The starting design was a 94-residue helical minibinder, modelled with its second and third helices lying against an NADPH-dependent FMN reductase-like domain-containing protein from Dyadobacter.

Target: MEQIKILGISGSLRTDSTNTIILNTCKTLLPANATLTVFQGLDLIPHFSPGLEDNEAVARFKSAVAQADAVIFSTPEYAFGLPGTLKNALDWTVGTGEFNAKPVAAISASPLNTGGDKALASLLLTLAALGTLRNDHSSAAIPNIKGKIEQGYVTDIQTLDMLRALINNLTSLLNLRGVN

Starting design: RRRRRLFSDDEEELERDVEELHKQYRRVKDIIEGDDDDGEAVERALQRFRKDLRKFIKKYGSNPENEPYIIEILRAFVSLLDALDRRRRRRRRQ

The predicted pose of the binder on its target:
Amino acid sequence: MEQIKILGISGSLRTDSTNTIILNTCKTLLPANATLTVFQGLDLIPHFSPGLEDNEAVARFKSAVAQADAVIFSTPEYAFGLPGTLKNALDWTVGTGEFNAKPVAAISASPLNTGGDKALASLLLTLAALGTLRNDHSSAAIPNIKGKIEQGYVTDIQTLDMLRALINNLTSLLNLRGVN
Amino acid sequence: RRRRRLFSDDEEELERDVEELHKQYRRVKDIIEGDDDDGEAVERALQRFRKDLRKFIKKYGSNPENEPYIIEILRAFVSLLDALDRRRRRRRRQ
């Protein structure tokens, strides 16, 4: 049985964040031949500028993306955008292409009824520029997230079904990539 | 010398609650997999199980030693979503 390696990237630096809870919930939704590892250390990645050389933190991030078969993002919305730390990490990969043709799923979550949809829209533009593999079923905004979590677990049926659908779609994209 | 500890009152309560959730899981699964066209009965059964799942997590979720039981029940709940997808595909063909 072929093992699928999925990398989870939280836009929040907090380990107890809603976004970490969402990524951990995705772990329980994976098929048996898939694993998900959440990337640690976005806060160690230096500010990007063209022409800078990779340091150890940048190299570690690029290696994690390159080794992953797919990437799942979960981001909060900060001032209608994706967090600066997440955008910064992604900027380092523009020139080296670790995300080229990479299957992705993108999730935003917010206590508001919009679910962080402006942060999600911003993330999707960046993922398009990076050349990721995605379709109309590759993203979702989760509104009112605080009422959907109990003791660190997502319990809302509609949210679980949405995450499952994202993962099923991601699996389908992996199969297309393997054909191509 | 060995200390004998079969179960505390809390551990017995946990096991009863786990068994009750497994019974509810089987009941909901049967409703989803049945040929009944009553989609509202399916929805009511799923929402009832979710309510019981939330109660279980609220009661036991703060103790990390209970995590294996919570994960098992969450995976059971996810398997009901798979059954629901199969039901939805059957309805489209009919």

Binder helix 2 followed a target loop running from Glu150 to Thr155. Helix 3 covered the target's Tyr153, Leu29, Ile157 and Leu160, then formed salt bridges with its Asp161 and Arg164. All structures and binding outcomes described here were computed, and none was measured.

## Variant 1: R54K+L74Q

With R54K+L74Q, predicted affinity rose over the starting design. On helix 2, Lys54 gave up the arginine's salt bridge to target Glu150 but still touched Thr155. On helix 3, Leu74 had rested on target Tyr153, whereas Gln74 met Thr28 and hydrogen-bonded to the Val154 backbone. An amide plausibly suits that exposed backbone, although neither mutation was tested alone. This variant became the template.

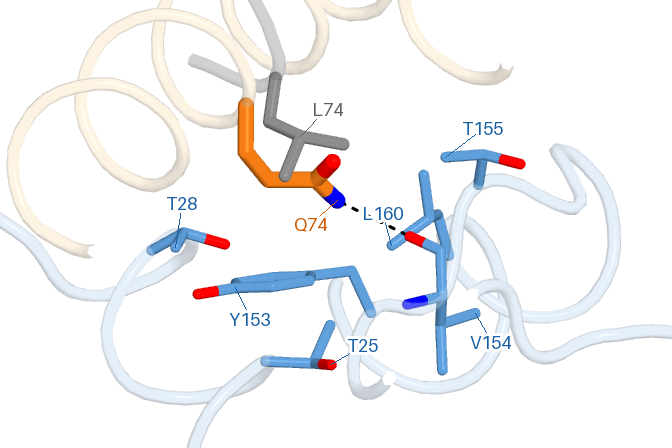
L74Q near target Thr28, Tyr153 and Val154, with the old side chain gray, the new one orange and target residues blue. These views use one predicted model apiece and draw its polar contacts as dashes; the text goes by what most predictions agree on, which may be fewer bonds.

## Variant 2: R50K+K54F

R50K+K54F scored far below the template in silico. Both residues had leaned on target Thr155 from helix 2, and Arg50 had also bonded to its backbone and touched Ile157. The variant could not be placed reliably on the target, leaving the responsible mutation unclear.

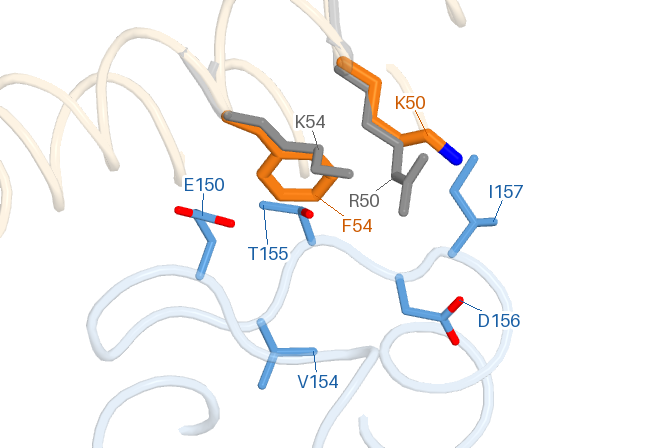
R50K+K54F, laid onto the earlier design's pose, near target Glu150, Thr155 and Ile157.

## Variant 3: I57V

I57V was a poorer predicted binder. The smaller helix 2 side chain kept its contacts with target Glu150, Gln151 and Tyr153 and added Thr155. However, binder Arg50 lost its hold on Thr155, and Gln74 came away from target Thr28. Those indirect losses may have outweighed the local gain.

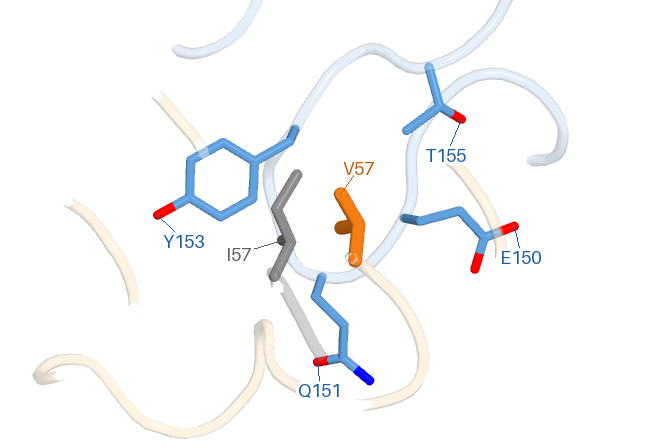
I57V beside target Glu150, Gln151, Tyr153 and Thr155.

## Variant 4: V78P+D85T

V78P+D85T lowered predicted affinity. On helix 3, Val78 had sat against target Leu29, and Asp85 had paired with target Arg164. No dependable pose emerged. Proline tends to disrupt a helix and threonine cannot form a salt bridge, so either could have contributed.

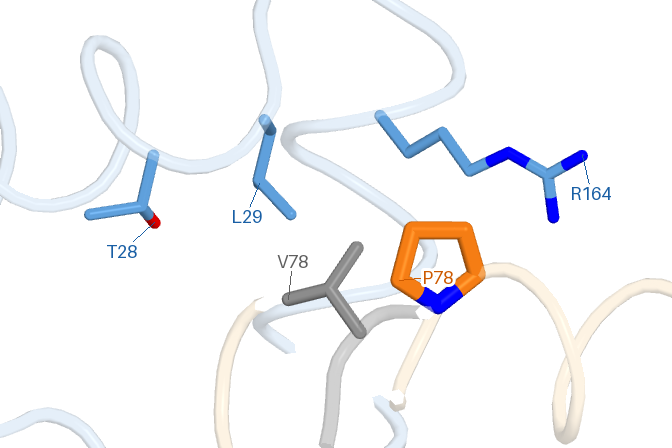
V78P near target Thr28, Leu29 and Arg164.

## Variant 5: K58E

K58E was expected to be a much weaker binder. Lys58, on helix 2, had only grazed target Glu150 and Gln151, yet reversing its charge left the binding mode uncertain. Repulsion from Glu150 is a reasonable explanation, since charges act beyond direct contact.

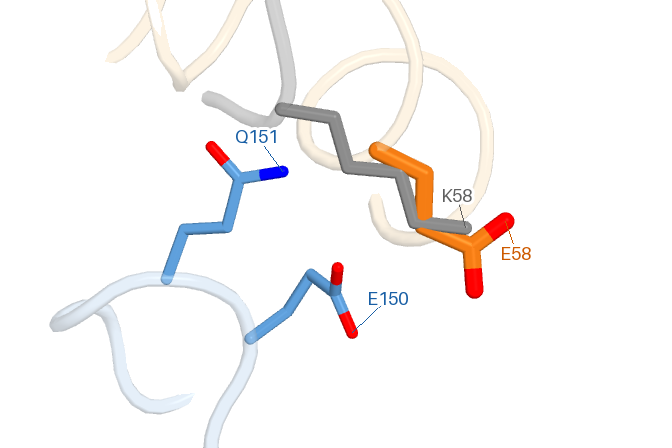
K58E beside target Glu150 and Gln151.

## Variant 6: G61A

G61A outperformed the template in silico. Gly61, in the loop after helix 2, had scarcely reached target Gln151. Alanine settled against it, while binder Ile57 lost that contact. The added methyl probably filled a small gap, and Ala61 was carried forward.

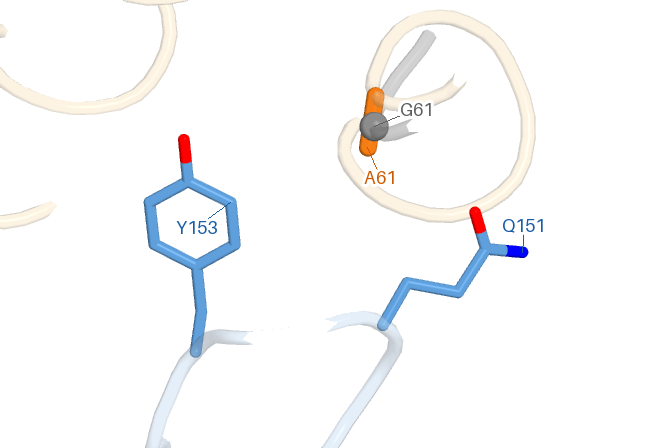
G61A beside target Gln151 and Tyr153.

## Variant 7: L53F

Predicted affinity rose sharply with L53F. Both side chains met target Thr155 from helix 2, but the ring may have covered it more fully. Nearby, binder Glu67 gained a hydrogen bond to target Tyr153, and Gln47 replaced Leu46 against target Ile157. Arg50 lost its backbone bond and Gln74 its Thr28 contact, suggesting that the interface had resettled. Phe53 joined the template.

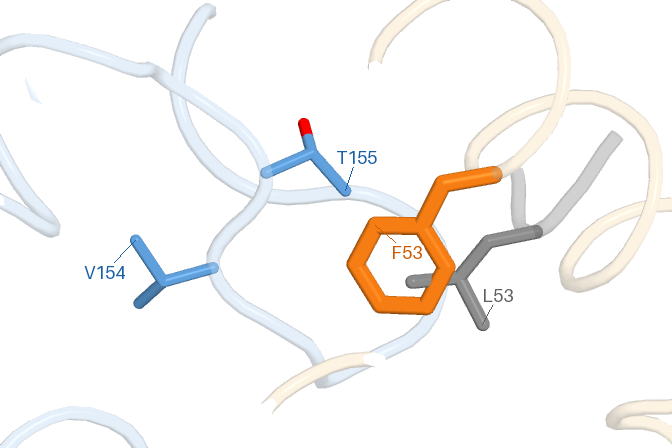
L53F beside target Val154 and Thr155.

## Variant 8: F53A+I71P

F53A+I71P was a far poorer predicted binder. It removed the ring lying on target Thr155 and put proline into helix 3, where Ile71 had touched target Thr28. No convincing complex resulted. Lost packing and a distorted helix were both plausible causes.

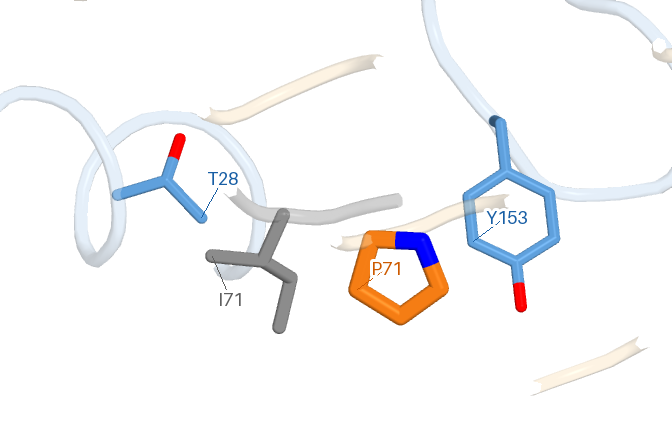
I71P near target Thr28 and Tyr153.

## Variant 9: R89A

R89A underperformed in silico. Neither residue at this helix 3 position held a consistent target contact. Elsewhere, binder Arg50 traded target Ile157 for backbone bonds to Gly147 and Thr155, and Leu46 replaced Gln47 against Ile157. These shifts did not clearly explain the decline.

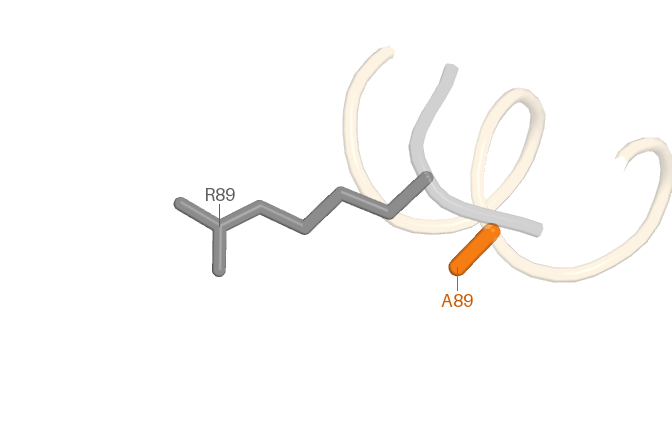
R89A, with no target residue close enough to be drawn.

## Variant 10: L46E+I71V

Predicted affinity fell steeply with L46E+I71V. Leu46, on helix 2, had brushed target Ile157, which glutamate no longer did, and Val71 hardly reached target Thr28. Binder Arg50 gained a salt bridge to target Asp156, but it and Gln47 left Ile157, and Glu67 lost its bond to Tyr153. The new ion pair apparently could not compensate.

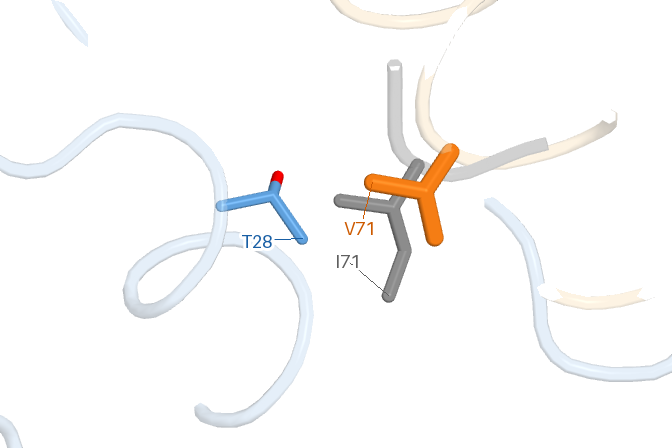
I71V beside target Thr28.

## Variant 11: K23R

K23R left predicted affinity essentially unchanged. This helix 1 position made no lasting target contact with either residue, and the swap preserved its charge. The template kept Lys23.

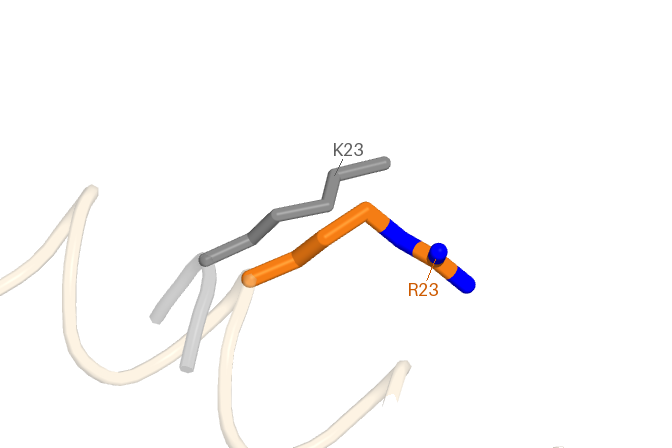
K23R, with no target residue near enough to show.

## Variant 12: A61L

A61L scored far below the template in silico. Alanine had fitted against target Gln151, whereas the leucine variant found no reliable pose. Taken with the glycine result, this suggested room for a methyl group but little more.

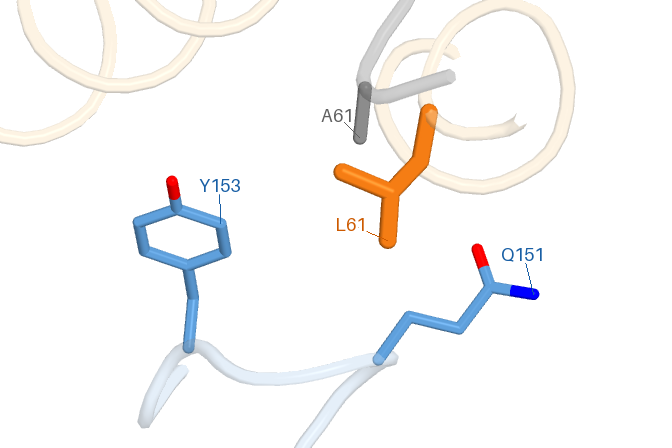
A61L near target Gln151 and Tyr153.

## Variant 13: R50Y+L81E

R50Y+L81E was expected to bind much more weakly. Tyr50 kept the arginine's contact with target Thr155 but not with Ile157. On helix 3, Leu81 had lain against target Leu160 and Asp161, whereas Glu81 lost Leu160 and placed its negative charge beside Asp161. That repulsion was a likely contributor, though it was not isolated.

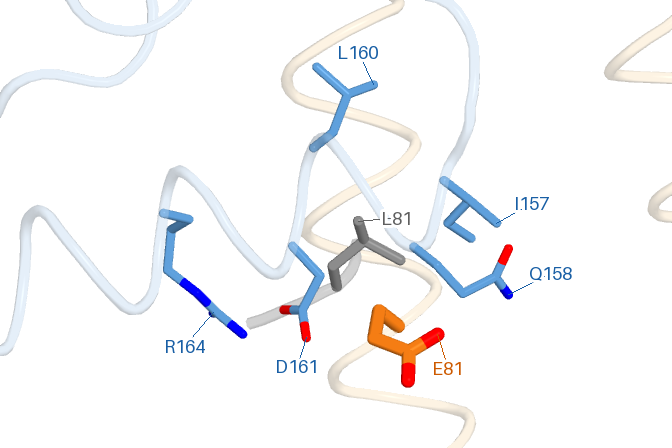
L81E among target Ile157, Leu160, Asp161 and Arg164.

## Variant 14: R50D+R75K

R50D+R75K underperformed badly in silico. Asp50 only skimmed target Thr155, Asp156 and Ile157, bringing an acid near another acid. On helix 3, Arg75 had rested on target Thr28 and bonded to its backbone, while lysine barely reached it. Binder Gln74 and Val78 also lost target Leu160. Either mutation could have loosened the fit.

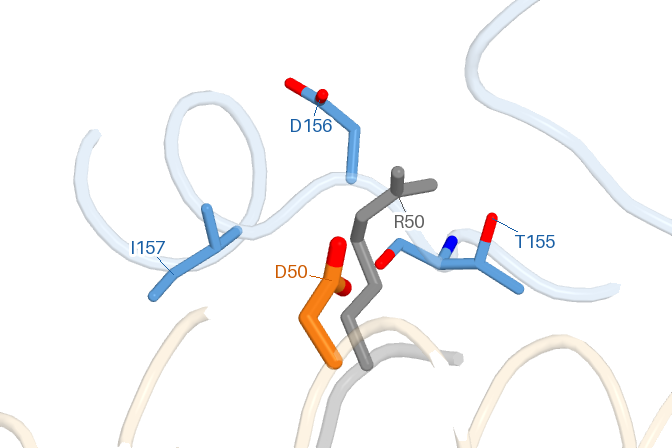
R50D near target Thr155, Asp156 and Ile157.

## Variant 15: R75N

R75N caused a large fall in predicted affinity. Asparagine lost the bond to the target Thr28 backbone and hardly touched that residue. Binder Glu67, Ile71 and Gln74 also shed packing contacts, although Leu81 gained contact with target Arg164. Arginine's reach and guanidinium group probably anchored this part of helix 3.

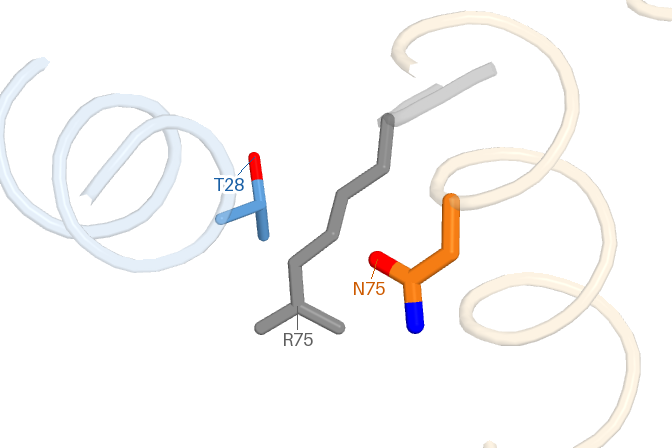
R75N beside target Thr28.

## Variant 16: R50A+I57V

R50A+I57V was a better predicted binder than the template. Ala50 retained only glancing contact with target Thr155 and Ile157, while Val57 kept Glu150 and Tyr153 and added Thr155. Binder Lys54 now met target Glu150, Lys58 made a backbone hydrogen bond with Gln151, and Ala61 reached Tyr153. The smaller side chains may have let helix 2 settle closer to the loop. I57V alone had hurt an earlier template, so its effect may depend on its neighbours, but R50A was never tested separately. Both were kept.

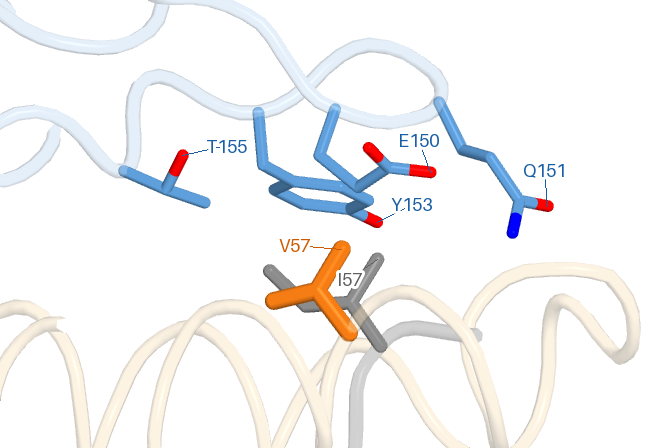
I57V among target Glu150, Gln151, Tyr153 and Thr155.

## The final design

Variant 16 was the best overall, carrying R50A+L53F+R54K+I57V+G61A+L74Q. It had a confidently modelled interface and was expected to bind far more strongly than the starting design.

Final design: RRRRRLFSDDEEELERDVEELHKQYRRVKDIIEGDDDDGEAVERALQRFAKDFKKFVKKYASNPENEPYIIEIQRAFVSLLDALDRRRRRRRRQ

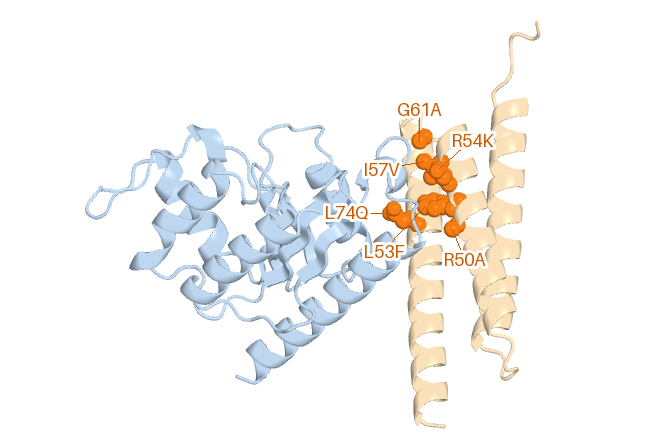
The final complex, with the target pale blue, the binder pale orange and side chains that differ from the start as orange spheres.

## What this target wants

Along the target's Glu150 to Thr155 loop, the predictions favor a close fit: an aromatic ring at binder position 53, alanine at 61, and lysine over glutamate at 58. Small residues at 50 and 57 were favored as a pair.

On helix 3, they favor polar side chains that can reach the target's backbone, with Arg75 bonding to Thr28 and Gln74 to Val154. In the final model, binder Glu67 and Ile70 held target Tyr153. Hydrophobic Ile71, Phe77, Val78 and Leu81 covered target Thr28, Leu29, Ile157 and Leu160, while acidic Asp82 and Asp85 paired with target Arg164.

The predictions disfavor bulk at 61, a shorter residue at 75 and an acid facing target Glu150. With less certainty, because these came in paired mutations, they also argue against prolines in helix 3 and new acids near target Asp156, Ile157 or Asp161.